# Side-chain swaps in a nanobody designed against a DUF1330 protein

Target, a DUF1330 domain-containing protein from Marinomonas mediterranea: MSVFAVVELTVTDPSWMEKYSENVTPMLLKCGGRYVTATETIDLIEGSDKPQLMGIVEFPSREKAKEFYNSDEYSPYRDARLKGAKCRYLLIDVENGES

Starting nanobody, numbered sequentially along the chain: QVQLVESGGGLVQAGGSLRLSCAASGFGERPSFMRWYRQAPGKEREWVAAIRVASGTTYYADSVKGRFTISRDNAKNTVYLQMNSLKPEDTAVYYCNVLKLSPEFIFPFYWGQGTQVTVSA

The predicted pose of the binder on its target:
């Protein structure tokens, strides 16, 4: 069963973004991840606290998603992101057999 | 083609002011962030200020807060850096930078050629 990482991001300090974008994608791919989408065009239909950016990454399993997130090589980039942005990072199950 | 053209640099005495401009073209879609960096001789390039295009939100490095102001002209796709109370330490080549969000959650970025700012004592 696939897992989506649903990421909400509001940037407070953009200085981390270049190194993040240059270095993180290979780490994610190594864990079997792929980008589903990313956008800054977001309509808040209800609720509060609209994020600036949203991204969705698909992983083959929760184990692989957590392997990426907790990896030593990702850690400095994750930490820089958390310092420079307000984030929510959710893993959700996705049923693959319905199509 | 993405192109960034900085202008407005020059020589100014300490305590003076300069206004830098960066005209951006070739994006098709608007960028996510427009930013200023600077590089002094013998030092690494450092971030100075940024503006988020969609919201107009501004961000500043601690070393320039209260002295520098970033702004944008939406009609011209141009970003400005108003530099007040200039110090000799502000002497550097100032670079414009544009950052976009791609569908792969990658932030490709583009640099200008730079404009020299020299602040004499």
């Amino acid at each position: 069963m696939s897992v989506f990482a649903v990421v909400e991001l509001t940037v407070t300090d953009p200085s981390w973004m270049e190194k993040y974008s240059e270095n993180v994608t290979p780490m994610l791919l190594k864990c079997g991840g792929r980008y589903v989408t990313a956008t800054e065009t977001i309509d808040l239909i209800e609720g509060s606290d609209k994020p600036q950016l949203m991204g969705i990454v698909e992983f083959p399993s929760r184990e692989k998603a957590k392997e990426f997130y907790n990896s030593d090589e990702y850690s400095p980039y994750r930490d820089a992101r958390l310092k420079g942005a307000k984030c929510r990072y959710l893993l959700i199950d996705v049923e693959n057999g319905e199509s | 083609q993405v192109q960034l053209v900085e202008s407005g640099g020059g020589l100014v005495q300490a305590g003076g002011s300069l206004r830098l401009s960066c005209a951006a073209s070739g994006f098709g879609e608007r960028p996510s962030f427009m930013r200023w960096y600077r590089q002094a001789p013998g030092k690494e390039r450092e971030w100075v200020a940024a503006i988020r295009v969609a919201s107009g939100t501004t961000y500043y490095a601690d070393s320039v807060k209260g002295r520098f102001t970033i702004s944008r002209d939406n009609a011209k796709n141009t970003v400005y850096l108003q530099m007040n109370s200039l110090k000799p330490e502000d002497t550097a080549v100032y670079y414009c930078n544009v950052l976009k969000l791609s569908p792969e959650f990658i932030f490709p970025f583009y640099w200008g050629q730079g404009t020299q700012v020299t602040v004499s004592a």

All structures and effects on binding described here were computed, and none was measured.

Mutant 1. P103R/F105G/I106Q strengthened predicted binding over the starting design and became the incumbent. In the binder's CDR3, Arg103 kept proline's main-chain hydrogen bond to target Ala38. Gly105 gave up the ring that had rested against target Tyr35, Ala38 and Gly55, while Gln106 only grazed target Ser21 and Thr25. The contacts do not explain the gain.

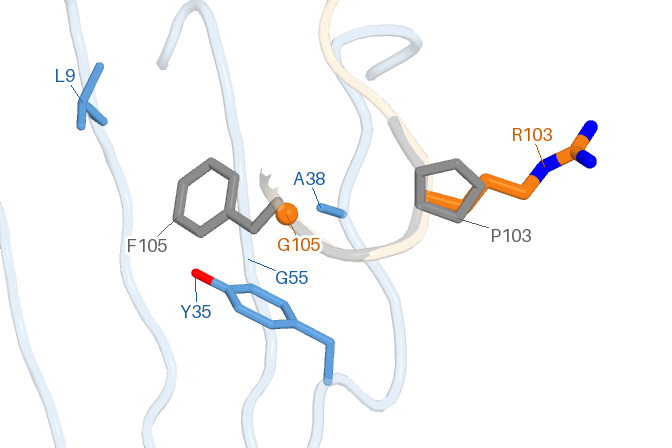
F105G and P103R near target Tyr35, Ala38 and Gly55, with old side chains gray, new ones orange and target residues blue. In every panel, a dashed line is a polar contact in that particular model; the text follows the consensus of the predictions, so the two can differ.

Mutant 2. R35P/L99V/R103S lowered predicted affinity and was dropped. Proline in CDR1 lost Arg35's hydrogen bond to the backbone of target Pro14, the shorter Val99 no longer reached target Met17, and Ser103 lost the main-chain bond to target Ala38. New salt bridges from the binder's framework apparently could not compensate.

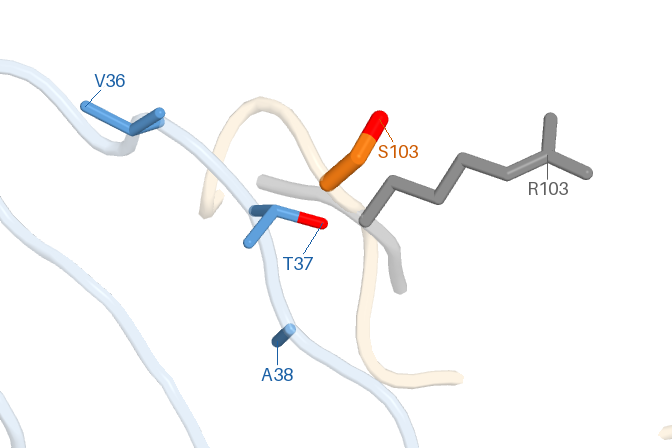
R103S beside target Val36, Thr37 and Ala38.

Mutant 3. E104L/Q106I/F109H underperformed the incumbent in silico. Leu104 and Ile106 stayed at the fringe of the interface, and His109 added a hydrogen bond to target Glu22. Elsewhere, binder Arg35 lost its bond to target Pro14 and binder Phe107 left target Leu53, which may have outweighed that addition.

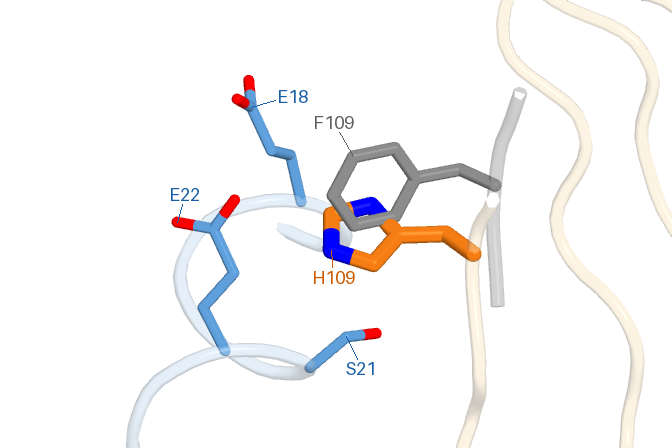
F109H with target Glu18, Ser21 and Glu22.

Mutant 4. Y59W/R103Q was strongly disfavored by the calculation. No reliable bound arrangement emerged, so the new contacts are unknown. In the incumbent, CDR2's Tyr59 lay against target Val11, Thr12 and Pro14 and hydrogen-bonded to the Val11 backbone and to Gln52. A larger ring lacking the hydroxyl may fit poorly there, although Gln103 could share the blame.

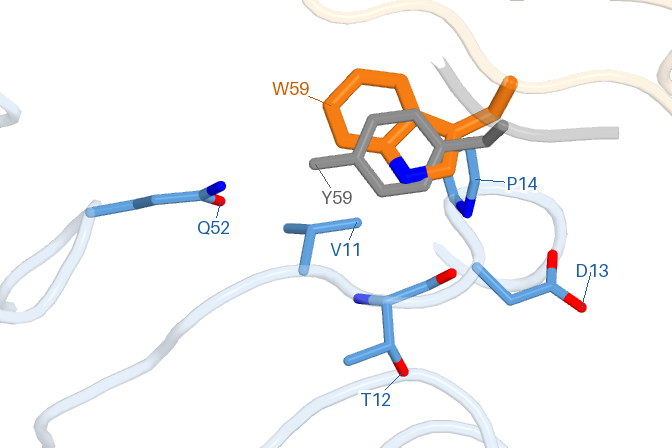
Y59W near target Val11, Thr12, Pro14 and Gln52.

Mutant 5. A54I/S102T/F109H raised predicted affinity and became the incumbent. Ile54 in CDR2 came within light contact of target Glu40, and Thr102, like serine, just brushed target Ala38. His109 stayed against target Glu18 and hydrogen-bonded to Glu22, a sensible pairing for a polar ring on an acidic helix. The same swap had appeared in mutant 3, however, so it did not guarantee a gain.

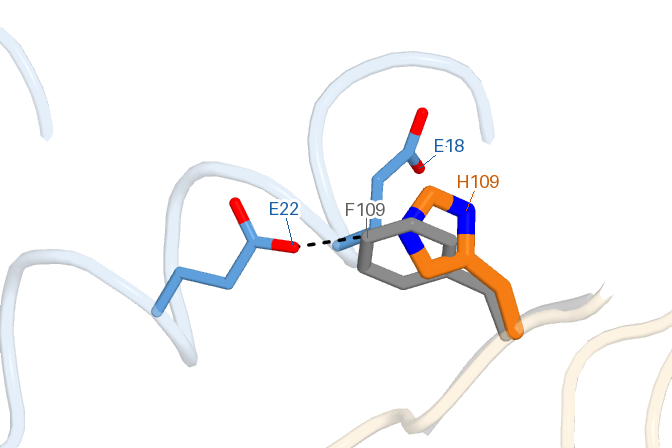
F109H beside target Glu18 and Glu22.

Mutant 6. T102M/F107L was predicted to be harmful, and the incumbent stood. Met102 made no more of target Ala38 than threonine had. Leu107 preserved the main-chain bond to target Ser21 but lost the aromatic ring's contact with target Met17, and binder Gln106 lost a hydrogen bond to target Thr25. Poorer coverage of this helix is a plausible cause.

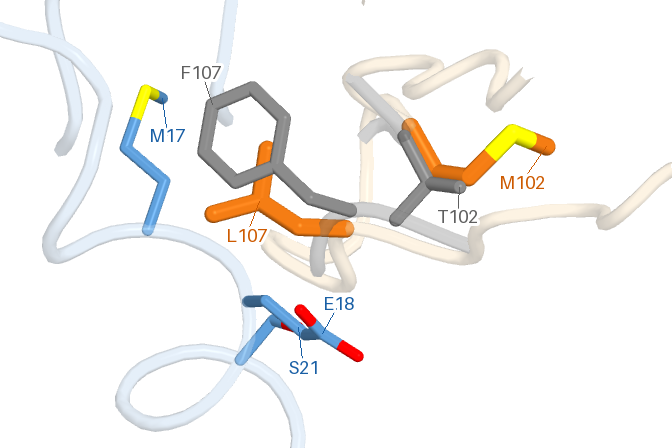
F107L and T102M, with target Met17, Glu18 and Ser21.

Mutant 7. S55D/H109E was favored by the calculation and took over as incumbent. Asp55 in CDR2 made a faint new contact with target Gln52. Glu109 surrendered the bond to target Glu22 and placed a negative charge beside target Glu18, which would ordinarily be repulsive. These contacts do not account for the improvement.

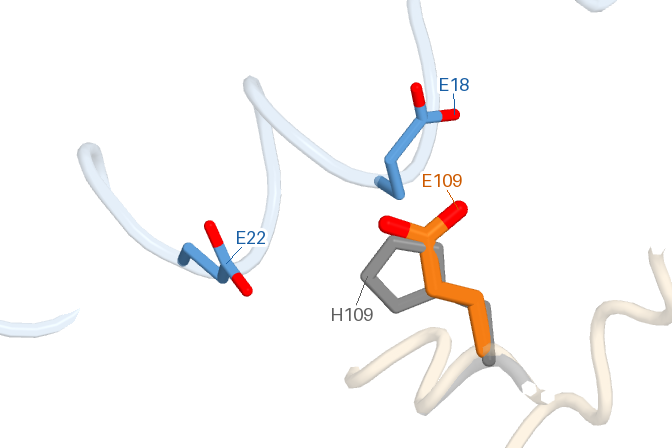
H109E next to target Glu18 and Glu22.

Mutant 8. F33Y/Y59Q/L101F gave much weaker predicted binding and was set aside. Tyr33 in CDR1 lost phenylalanine's contact with target Val11, perhaps because a hydroxyl suits that nonpolar patch poorly. Gln59 still bonded to the target's Val11 backbone, but no longer nestled against that residue or bonded to Gln52. Phe101 extended to target Glu40 and Leu53 without rescuing the mutant.

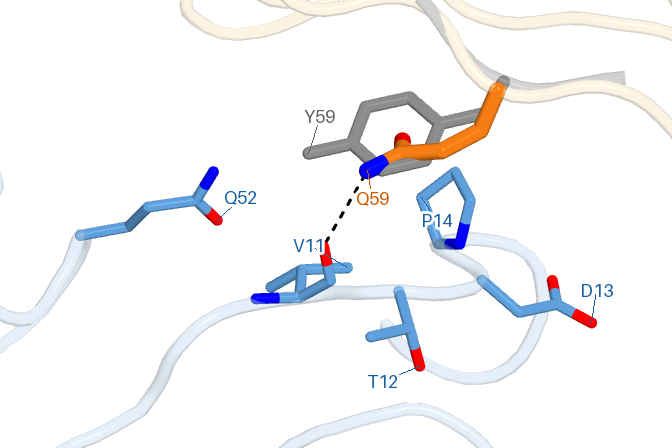
Y59Q with target Val11, Thr12, Pro14 and Gln52.

Mutant 9. G28T/T58L outperformed the incumbent in silico and replaced it. Neither position, in CDR1 and CDR2 respectively, made sustained contact with the target before or after. Binder Ala50 settled against target Pro14, and binder Phe107 against target Glu18. The benefit was probably indirect, perhaps through the shape of the loops.

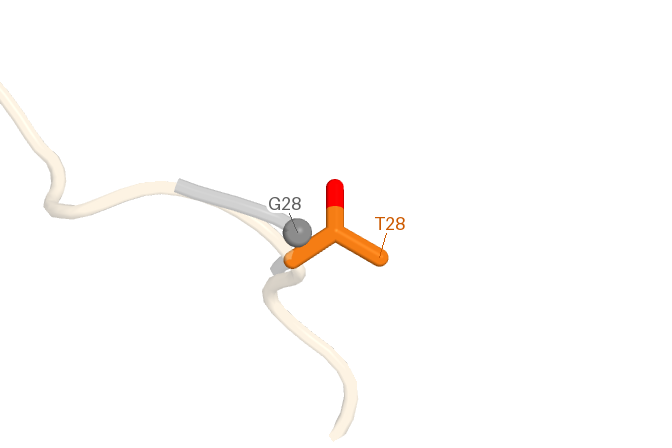
G28T, with no target residue near enough to be drawn.

Mutant 10. With L99D/L101F, predicted affinity was far lower, and the incumbent remained. Leu99 had lain against target Met17 and Glu18; aspartate held neither, as might be expected of a short acid facing a nonpolar residue and another acid. Binder Arg35 also lost its bond to target Pro14 and its salt bridge to target Glu18. Phe101 again reached target Glu40 and Leu53.

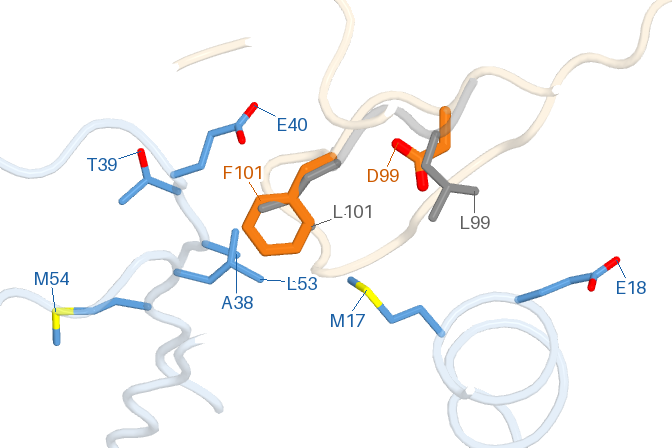
L101F and L99D with target Met17, Glu18, Ala38, Thr39, Glu40 and Leu53.

Mutant 11. F33W/Q106N/F107L fell far short of the incumbent in silico. Trp33 exchanged target Pro14 for Leu53, and Leu107 kept target Met17 but left Glu18. Gln106 had been hydrogen-bonding to the target's Ser21 backbone and to Thr25. Asparagine, with the same amide on a chain one carbon shorter, made neither bond, suggesting that reach matters here.

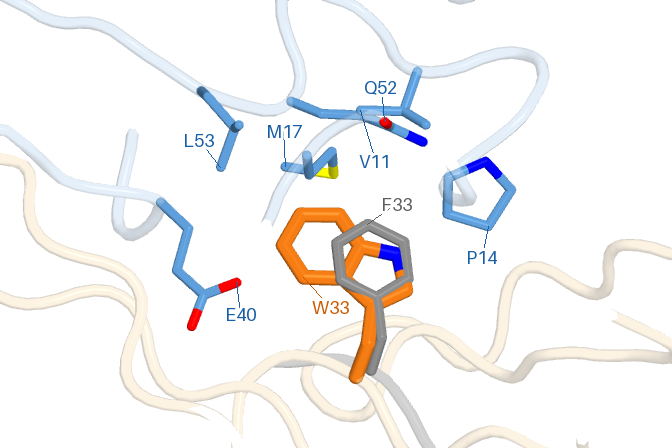
F33W among target Val11, Pro14, Met17 and Leu53.

Mutant 12. S32R/L99H/L101M was predicted to be very harmful and was discarded. Arg32 in CDR1 turned serine's hydrogen bond with target Glu40 into a salt bridge, His99 bonded to target Ser21 but left Glu18, and Met101 added target Leu53. Meanwhile binder Phe33 lost target Pro14, and binder Arg35 lost its bonds to target Pro14 and Glu18. The new contacts seem to have come at the expense of more valuable ones.

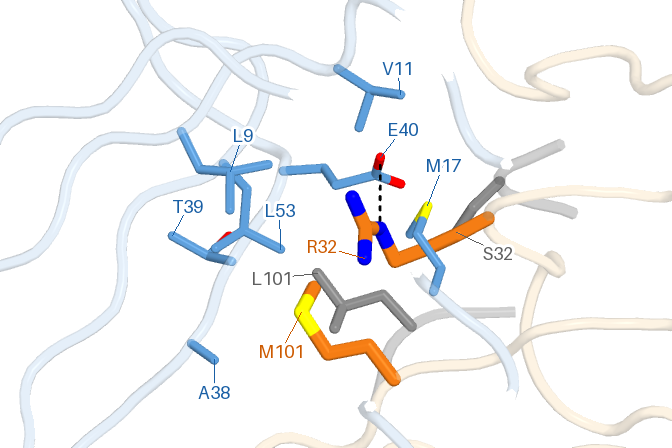
L101M and S32R near target Ala38, Thr39, Glu40 and Leu53.

Mutant 13. The calculation heavily disfavored F33W/I54G/R103P, leaving the incumbent in place. Trp33 retained target Val11, Pro14 and Met17, Pro103 kept the main-chain bond to target Ala38, and Gly54 gave up only a light touch on target Glu40. Binder Phe107 shifted from target Glu18 to Leu53, and binder Glu109 approached the like-charged target Glu22. These modest changes do not clearly explain so large a loss.

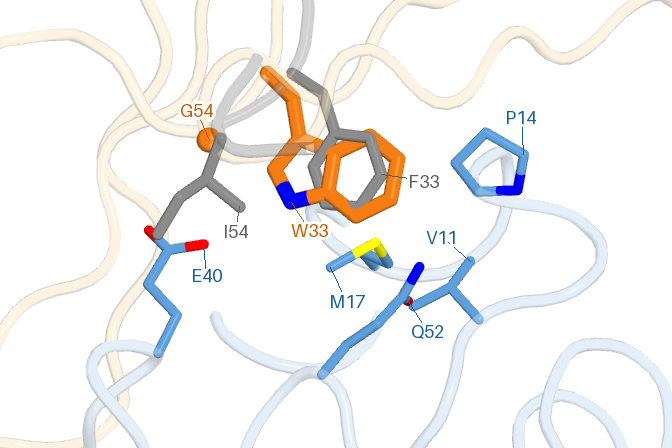
F33W and I54G with target Val11, Pro14, Met17 and Glu40.

Mutant 14. Predicted binding was much weaker for F33Y/L101M/E109Q, which was not kept. Tyr33 again lost target Val11, Met101 traded target Ala38 for Glu40 and Leu53, and binder Gln106 came away from target Ser21. Gln109 removed the like-charge pairing with target Glu18, but any relief was evidently too small to offset the rest.

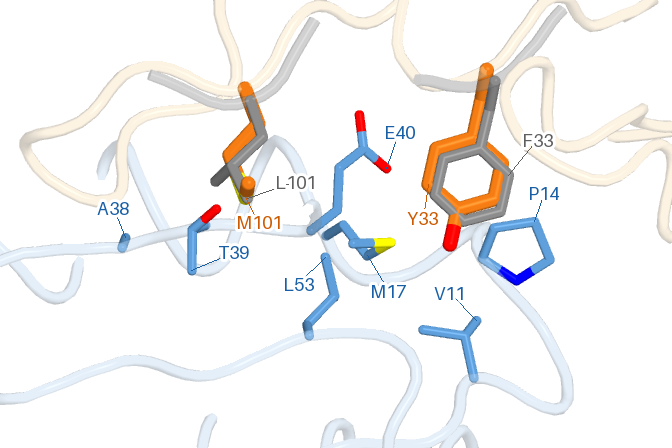
L101M and F33Y with target Val11, Pro14, Met17, Ala38 and Leu53.

Mutant 15. P31I/F107W/E109H underperformed in silico and was dropped. Ile31 in CDR1 remained marginal to target Glu40, and His109 restored the bond to target Glu22. Trp107 spread across target Met17, Ser21 and Leu53 but left Glu18. Binder Gln106 lost its hold on target Ser21, possibly nudged by its larger neighbor.

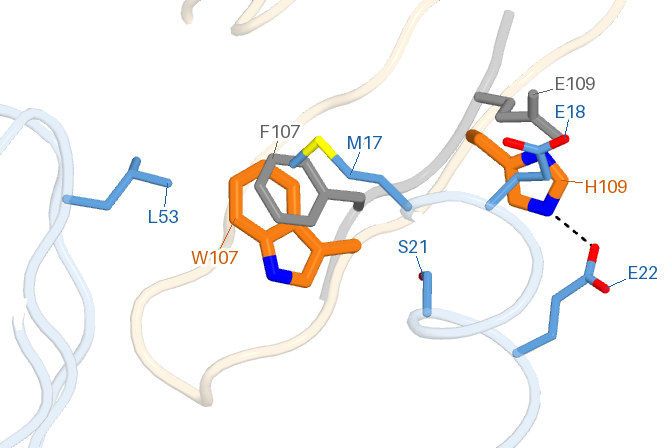
F107W and E109H with target Met17, Glu18, Ser21, Glu22 and Leu53.

Mutant 16. F33L/F107Y sharply lowered predicted affinity, so the incumbent stayed. Leu33 retained target Met17 but lost Val11 and Pro14, suggesting that a smaller aliphatic side chain cannot span this patch. Tyr107 kept target Met17 and the main-chain bond to Ser21 while losing Glu18.

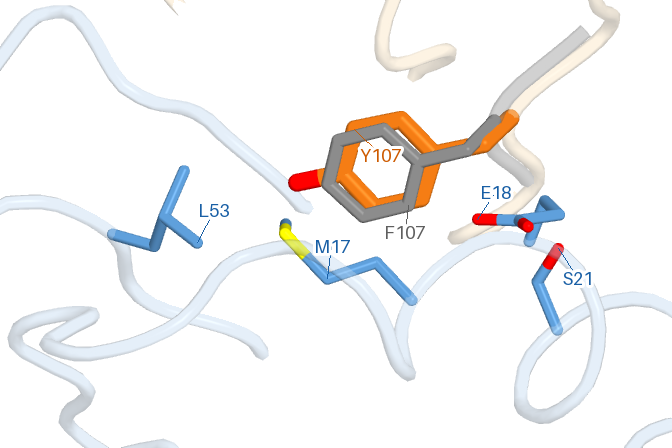
F107Y near target Met17, Glu18 and Ser21.

Mutant 17. L101Q/R103K/G105T was strongly disfavored by the calculation and was rejected. The polar Gln101 held target Thr39 but not Ala38, and Lys103 lost the main-chain bond to that alanine. Thr105 pressed against target Tyr35 and Ala38, while binder Gln106 lost its bonds to target Ser21 and Thr25. A side chain at position 105 may have displaced the loop, although the swaps were not tested separately.

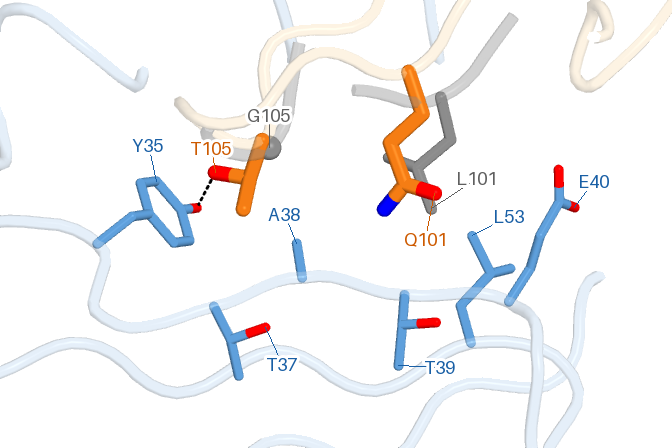
L101Q and G105T beside target Tyr35, Ala38 and Thr39.

Mutant 18. F33L/L99G/F107Y was predicted to bind far more weakly than the incumbent, which stood. It differed from mutant 16 only by Gly99, which lost leucine's contacts with target Met17 and Glu18. Tyr107 now left target Met17 as well, and binder Arg35 lost its bonds to target Pro14 and Glu18. Together with mutants 10 and 12, this suggests that Leu99 helps keep Arg35 positioned.

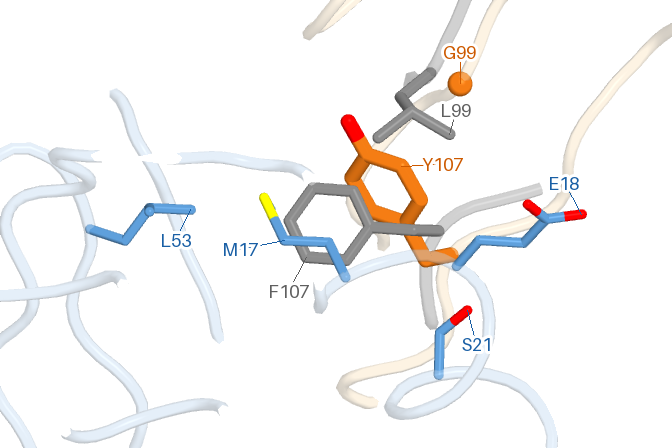
F107Y and L99G with target Met17, Glu18 and Ser21.

Mutant 19. Y59F/R103Y underperformed by a wide margin in silico and was discarded. Tyr103 preserved the main-chain bond to target Ala38. Phe59 still lay against target Val11, Thr12 and Pro14, but the hydrogen bonds to the Val11 backbone and Gln52 were gone. The missing hydroxyl is a likely cause, though a cost from Tyr103 cannot be excluded.

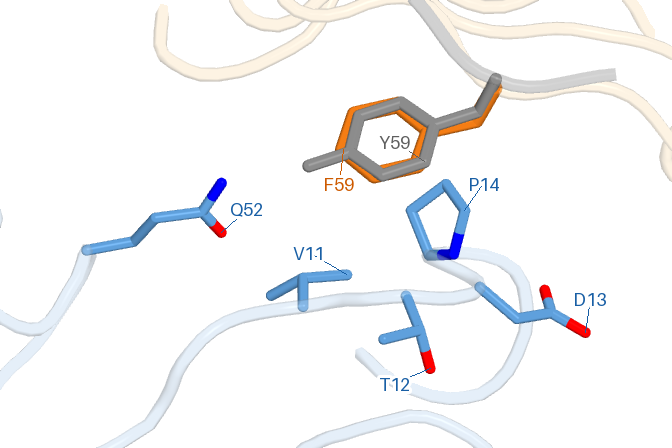
Y59F near target Val11, Thr12, Pro14 and Gln52.

The best design overall was mutant 9, carrying G28T/A54I/S55D/T58L/S102T/P103R/F105G/I106Q/F109E. Its interface was modelled with confidence, and its predicted binding was much stronger than that of the starting nanobody.

Final sequence: QVQLVESGGGLVQAGGSLRLSCAASGFTERPSFMRWYRQAPGKEREWVAAIRVIDGTLYYADSVKGRFTISRDNAKNTVYLQMNSLKPEDTAVYYCNVLKLTREGQFPEYWGQGTQVTVSA

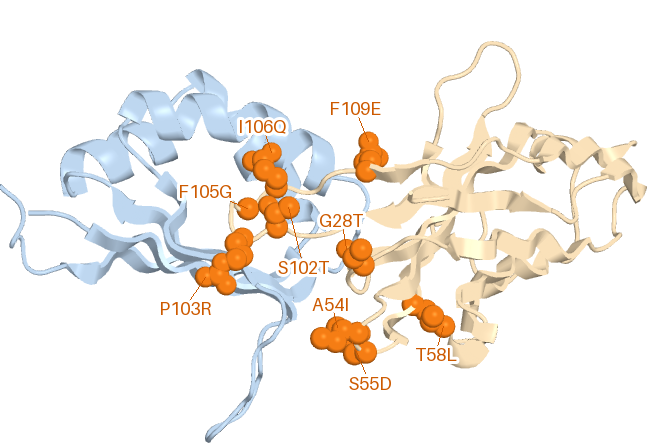
The final complex, with the target pale blue, the binder pale orange and side chains that differ from the start shown as orange spheres.

## What the predictions favor

Every mutant combined swaps, so the preferences at individual positions are inferences. The predictions favor covering the target's nonpolar Val11, Pro14 and Met17 with phenylalanine at binder position 33, flanked by Trp47 and Ala50 against target Pro14. Position 59 appears to need tyrosine, for both its ring and its hydrogen bonds to target Val11 and Gln52.

Along the target helix, the favored binder residues were Leu99 and Phe107 against Met17 and Glu18, and Gln106, long enough to bond to Ser21 and Thr25. Binder Arg35 and Arg52 supplied positive partners for target Glu18 and Glu40, respectively, and binder Ser32 also bonded to Glu40. At target Ala38 and Thr39, the calculation favored Leu101, a main-chain bond from position 103 and a compact Gly105 nearby.

The predictions argue against resizing or adding polarity to binder residues 33, 99, 101 and 107, removing the Tyr59 hydroxyl, or disturbing Arg35. Extra contact with target Leu53 did not signal improvement. The gains came in mutants that altered the rim and supporting loop positions while leaving this core intact.